Side-chain swaps in a minibinder against a DUF2283 protein

The starting design is a helical minibinder of 78 residues that rests its fourth helix across the strands of a DUF2283 domain-containing protein from an Actinomycetota bacterium. None of these binders has been made or assayed; all structures and outcomes are computed.

Target sequence: MQLELDREAGLAYLRRSNSLVSRTVEVSPSINADIDELGELVGIEIIDFHAELPADVLVESYGLDSVELGLLRSLSS

Starting binder: SRERIRELGEKIDEIMKEYGIADISVSELAELAENLDRREVFRELRKISDASANKILDPEIRFEFRKLIKLLMSAISQ

In silico complex, binder last:
Amino acid sequence: MQLELDREAGLAYLRRSNSLVSRTVEVSPSINADIDELGELVGIEIIDFHAELPADVLVESYGLDSVELGLLRSLSS
Amino acid sequence: SRERIRELGEKIDEIMKEYGIADISVSELAELAENLDRREVFRELRKISDASANKILDPEIRFEFRKLIKLLMSAISQ
């Protein structure tokens, strides 16, 4: 699991795997999920980490754990 | 600076050509920002950034592309 971050741009990417992305799904206006051919999460793209984080969806639909969610929450503080 | 704006626009155009994004030249759009309402230029740049989600599937390249666009908007604002 890797986190790429650019604070000046407000961009972040939380990578869960090195699989190739097959499709990108909009989770919210500021959050995308990259999905592989098998339907498994490759990573979460944060376009503006100052925007509201859809935590319930990220946990329930994309299986983020408490460590991953804590990292994403820490970006906006 | 004008040189930074030009460099950023050229890098963005190179990626857009490689991934088939939009029929517009970002280098030319950035030049127009000097003489036009920059809000319109920023609106177009944000549209281009939004379009990359379905055009650039490689997350590292898409991240760099969005970063370049945000840096260009910042440089125009300076």

On helix 4, binder F63 lies against target E4, L5, D6, L11, A12 and Y13. Binder P59 meets target Y13 and V21, and L57, in the preceding binder loop, also leans on V21.

Basic side chains supply the rest. Binder R62 forms salt bridges with target D34 and E45 and a hydrogen bond to T24. Binder R66 pairs with target E45 while lying along L11 and I47, and binder K67 pairs with target D6. Binder K70 rests on target A9 and L11 and hydrogen-bonds to the backbone of A9 and I47. Each candidate is built from, and compared with, the best design so far, called the incumbent.

A quick pass on L57->E suggests that it hurts predicted binding. Leucine sits against target V21, whereas glutamate only grazes it. A charged group is a poor partner for valine, so the likely cost is a lost hydrophobic contact. The starting design remains the incumbent.

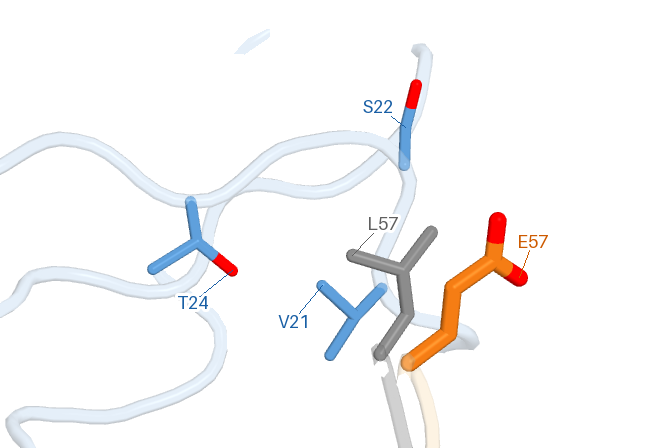
Binder swap L57->E, with the old side chain in gray, the new one in orange, and target V21, S22 and T24 in blue. Only one of the repeated predictions is pictured each time, with dashes for its possible hydrogen bonds; a bond that most other predictions lack is treated as absent in the text.

The computed outcome of E60->D/F63->Q/K70->W is a large loss in target engagement. The candidate cannot be placed reliably, so its contacts are unknown. Binder E60 only brushes target R15, making the loss of the binder's F63 ring and K70 hydrogen bonds the likelier causes, though their effects cannot be separated.

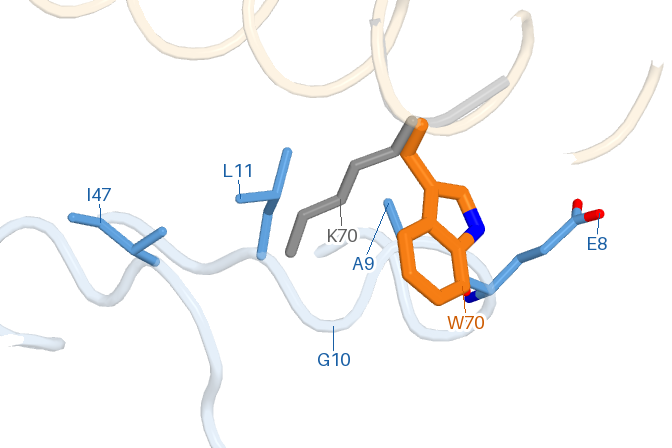
K70->W near target E8, A9, G10, L11 and I47, with the candidate laid onto the incumbent's pose.

The flag on L57->F is a possible no-op for predicted affinity. Phenylalanine keeps the contact with target V21 and also reaches target R23, to no evident benefit. The position seems to accept a larger hydrophobic group, but the incumbent keeps its leucine.

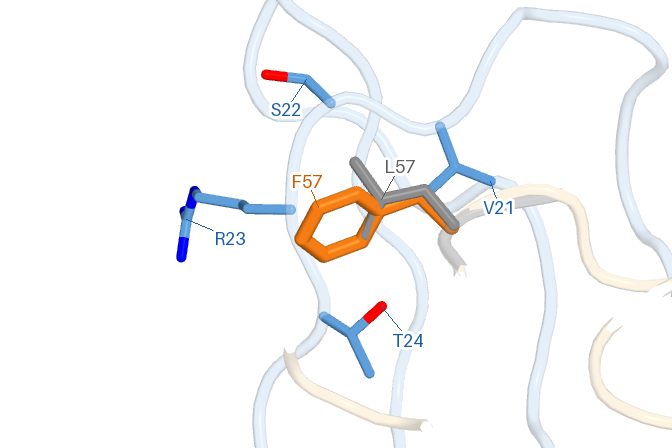
L57->F beside target V21, S22, R23 and T24.

Predicted affinity for the L57->M/P59->S/R66->F candidate goes down sharply, and no trustworthy pose emerges. Phenylalanine cannot reproduce the arginine's salt bridge to target E45, and serine lacks the proline ring that fits against target Y13 and V21. Either could matter, as could the methionine.

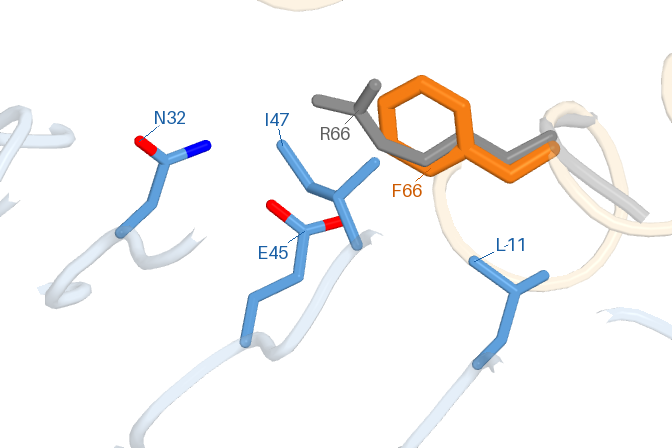
R66->F near target L11, N32, E45 and I47, with the candidate superimposed on the incumbent's pose.

At first look, K11->Q/E14->V/D37->G seems neutral for modelled binding. Binder positions 11 and 14 lie in helix 1 and position 37 in a loop, and none holds a steady contact with the target before or after. The swaps are not kept.

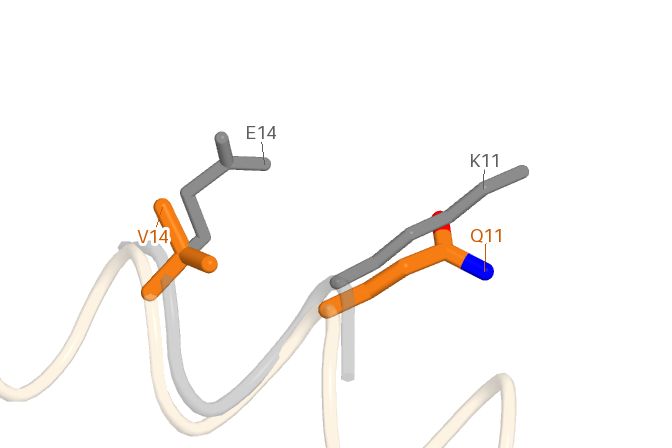
K11->Q and E14->V, with no target residue close enough to draw.

The outcome of A53->R is a predicted improvement in engagement. The alanine, in binder helix 3, scarcely reaches target T24 and N32. Arginine lies against both and against target E26, with which it forms a salt bridge. Its length and charge apparently extend the interface to an unused acidic residue. This candidate becomes the incumbent.

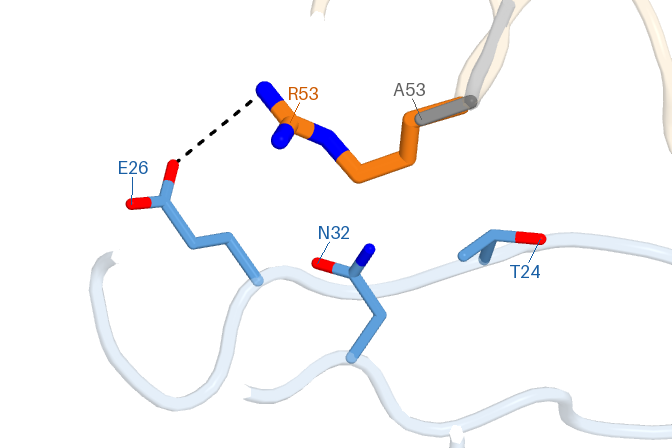
A53->R with target T24, E26 and N32.

R62->K/F63->W/R66->L is flagged for a possible large loss of predicted affinity. Lysine keeps the partners of binder R62, but tryptophan loses target E4, and leucine gives up target I47 and the salt bridge to E45. New hydrogen bonds, from binder R53 to target N32 and binder N54 to the target T24 backbone, evidently do not compensate. The missing bridge is a plausible cause, though no swap is isolated.

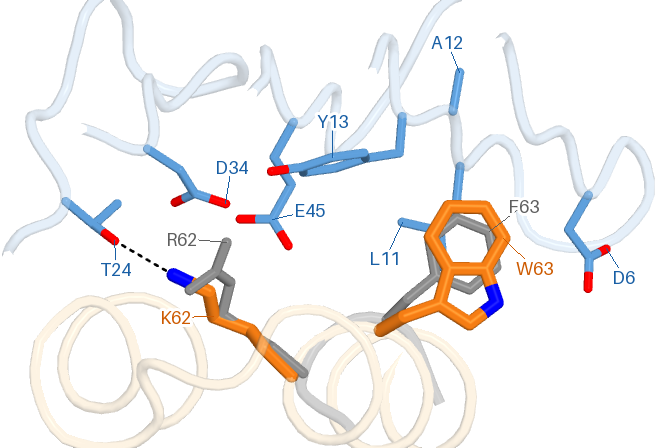
F63->W and R62->K among target D6, L11, A12, Y13, T24, D34 and E45.

Predicted affinity for the P59->M candidate falls steeply. Methionine keeps target Y13 but trades V21 for R15, and binder E60 gains a salt bridge to that same arginine. Proline's compact fit against V21, or its rigidity near the start of helix 4, may be worth more than these additions.

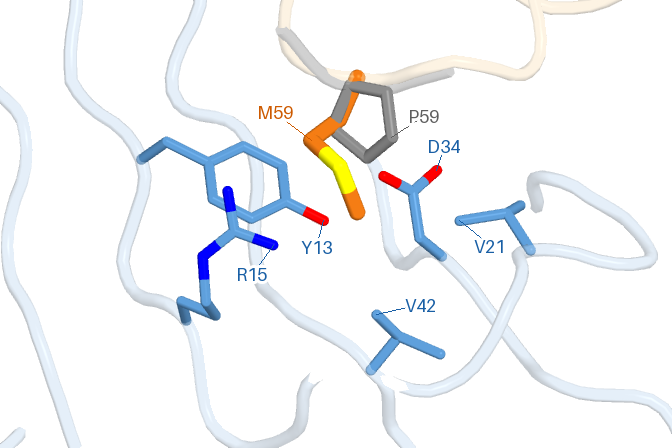
P59->M with target Y13, R15, V21, D34 and V42.

A quick pass on R53->N/L57->V/R62->K points to much weaker predicted binding. There is no dependable pose to inspect. Asparagine cannot keep the salt bridge to target E26, valine may fall short of target V21, and lysine offers fewer hydrogen-bond donors than arginine. These costs may add up.

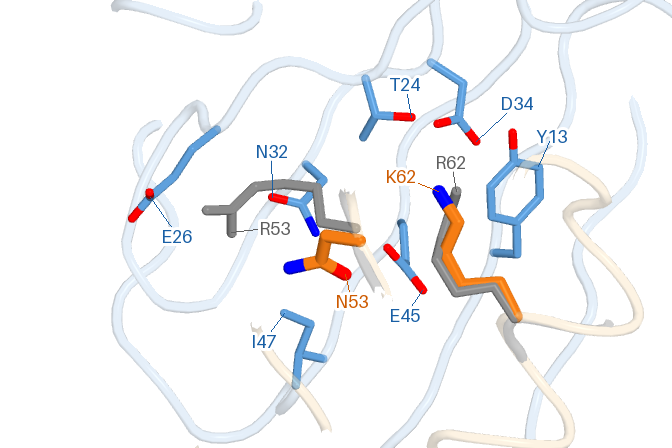
R53->N and R62->K near target Y13, T24, E26, N32, D34, E45 and I47, with the candidate laid onto the incumbent's pose.

For K67->H, the computed outcome is a loss of engagement. Histidine still touches target D6 and hydrogen-bonds to it, but the salt bridge is gone. Since histidine is mostly uncharged at neutral pH, the result suggests that this aspartate is best met by a full positive charge.

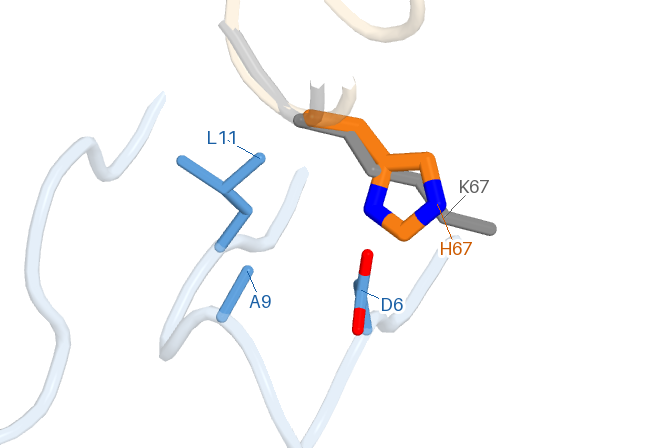
K67->H beside target D6, A9 and L11.

The flag on K67->E is a possible severe drop in predicted affinity. The binder no longer settles into a reliable pose. Glutamate would put a negative charge opposite target D6, and turning attraction into repulsion would explain why it fares worse than histidine.

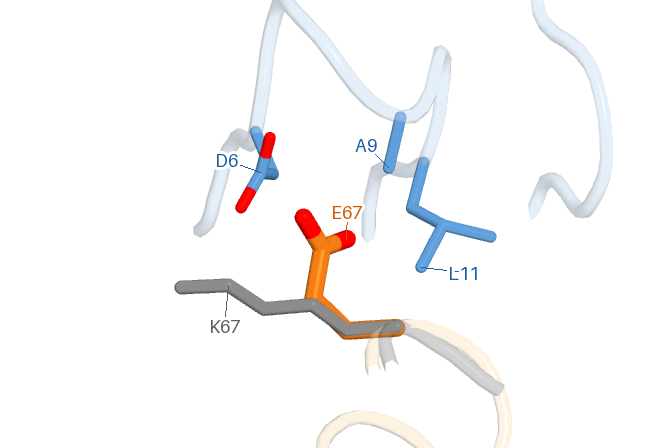
K67->E near target D6, A9 and L11, with the candidate overlaid on the incumbent's pose.

Predicted affinity for the L32->S/K67->R/L71->M candidate goes up. Arginine preserves the salt bridge to target D6, though without the lysine's close packing. Binder position 32, in helix 2, has no steady target contact either way, and position 71 loses a faint touch on target E8. Arginine's forked, charged tip may suit the aspartate, but the contacts do not explain the gain or single out a swap. All three join R53 in the new incumbent.

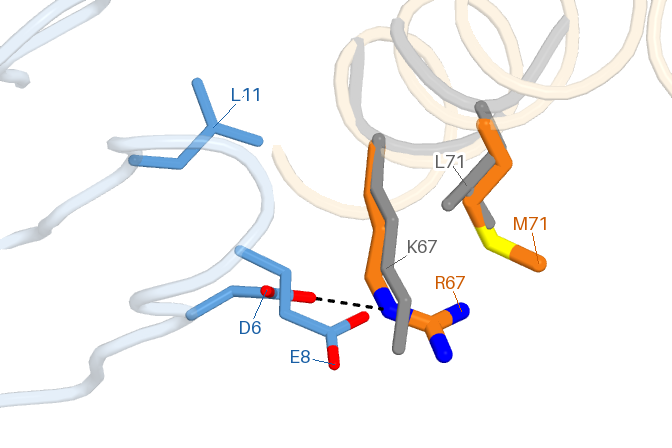
K67->R and L71->M with target D6, E8 and L11.

On a quick look, N35->R seems to leave predicted binding alone. Neither side chain engages the target from this spot on binder helix 2. Extra positive charge apparently does little without a partner in reach, and the incumbent stands.

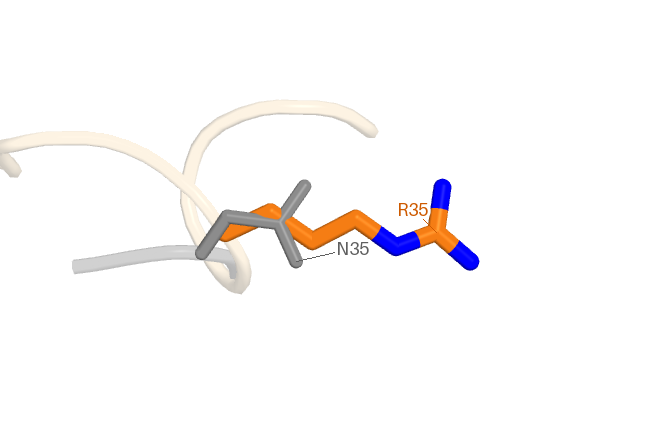
N35->R, with no target residue near enough to show.

The modelled outcome of M16->A/M73->I/S77->L is essentially no change in engagement. Binder position 16 is in helix 1, while 73 and 77 lie on helix 4 beyond its contacting stretch. Neither the old nor the new residues make lasting target contacts, and the swaps are set aside.

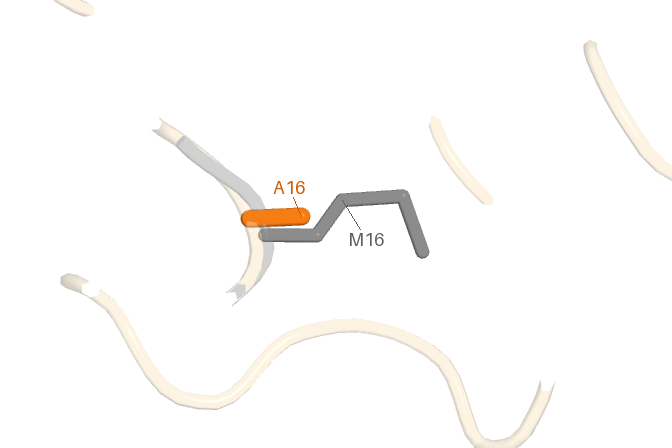
M16->A from the triple swap, with no target residue within drawing range.

L57->S/P59->W/F63->Y draws a flag for a possible large fall in computed affinity. Serine hardly reaches target V21, and tryptophan leaves V21 for target R15 while keeping Y13. Tyrosine hydrogen-bonds to the target D6 backbone but no longer packs against L5 or D6, and binder K70 shifts from target L11 to I47. Uncovering V21 echoes the single swaps L57->E and P59->M, so the tyrosine need not be to blame.

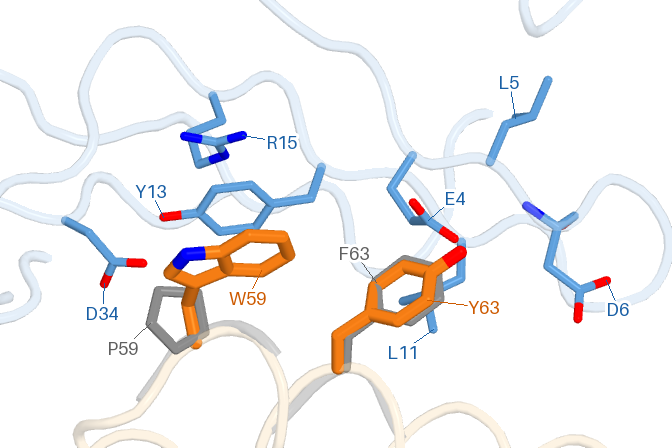
F63->Y and P59->W among target E4, L5, D6, L11, Y13, R15 and D34.

Predicted affinity for the S27->A candidate stays about the same. The swap removes a hydroxyl from binder helix 2, at a position where neither residue has a steady target partner. Serine is retained.

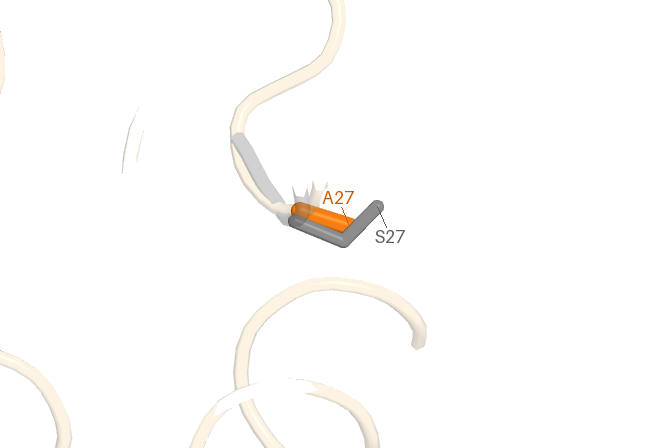
S27->A, with no target residue close enough to appear.

A quick pass on M16->A alone suggests no real effect on predicted binding. As in the earlier triple swap, this helix 1 position holds no target contact, so trimming it probably leaves the interface undisturbed. The incumbent is unchanged.

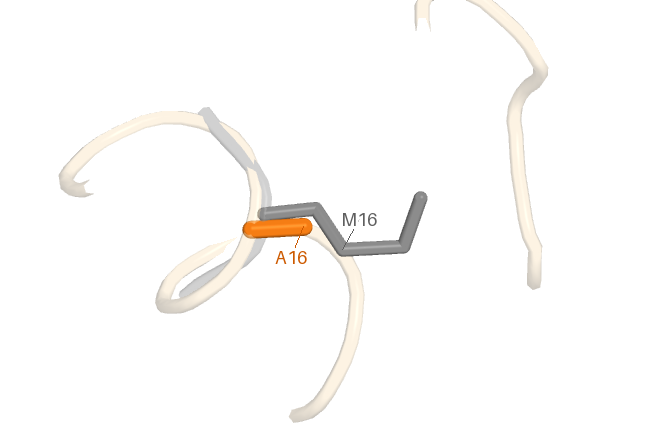
M16->A on its own, with no target residue near enough to draw.

The expected outcome of R53->G is weaker engagement. Glycine keeps only a glancing touch on target T24, giving up N32 and the salt bridge to E26. This mirrors the gain from A53->R and supports the idea that the arginine's reach and charge matter. Glycine may also loosen helix 3.

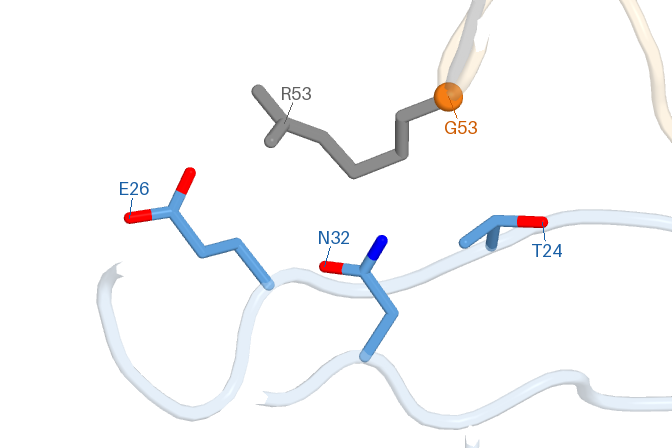
R53->G beside target T24, E26 and N32.

The flag on N54->Y/F63->K/K70->H is a possible heavy loss of predicted affinity, and the binder sits differently. Binder K63 abandons the phenylalanine's patch for target A9, I47 and D48, forming a salt bridge with D48. Binder H70 hydrogen-bonds to target N32 and E45 in place of the A9 and I47 backbone, and binder position 54 loses its light touch on target T24. Removing the aromatic anchor may let the helix slip, although the swaps cannot be judged separately.

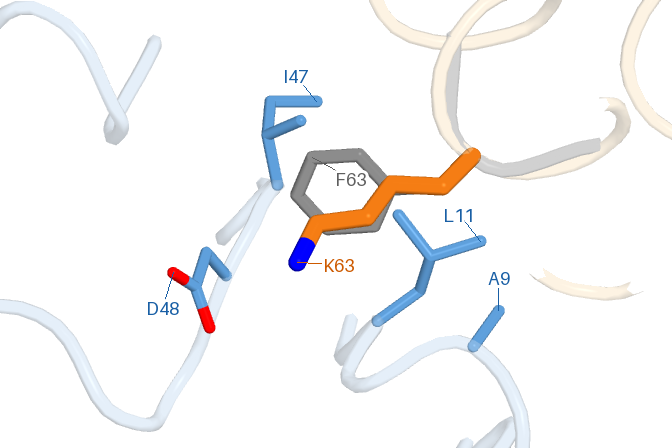
F63->K with target A9, L11, I47 and D48, the old binder laid onto the new pose.

The best design overall is the incumbent carrying L32->S/A53->R/K67->R/L71->M. It is predicted to bind better than the start, and its interface is modelled with confidence.

Final binder: SRERIRELGEKIDEIMKEYGIADISVSELAESAENLDRREVFRELRKISDASRNKILDPEIRFEFRRLIKMLMSAISQ

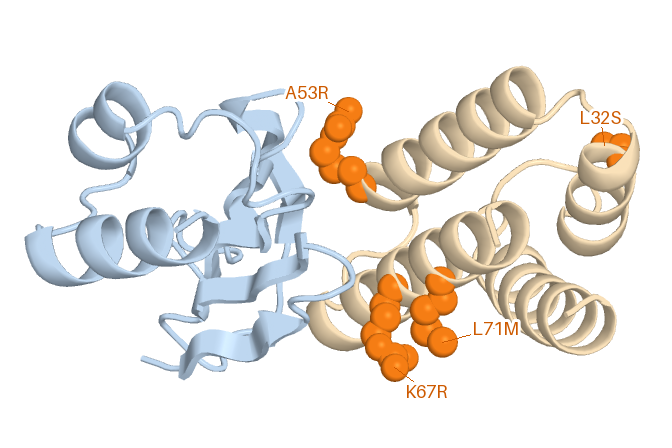
The final complex, with the target in pale blue, the binder in pale orange and the side chains that differ from the start as orange spheres.

The predictions favor a binder that places positive charges directly opposite this target's acidic residues. The clearest cases are arginine at binder position 53, reaching target E26, and arginine or lysine at 67, facing target D6. They also favor a sizeable hydrophobic residue at binder 57, leucine or phenylalanine, against target V21, and proline at 59 against target Y13 and V21.

The rest of the interface is carried by binder F63 on the patch around target L11 and Y13, binder R62 at target D34 and E45, binder R66 at target E45, and binder K70 at the target backbone. These change only in combined swaps, all predicted to be far worse, so the case for keeping them is collective. The changes to avoid are removing or reversing the paired charges, making position 57 polar, and putting a bulky residue at 59. Swaps confined to positions away from the target make little predicted difference.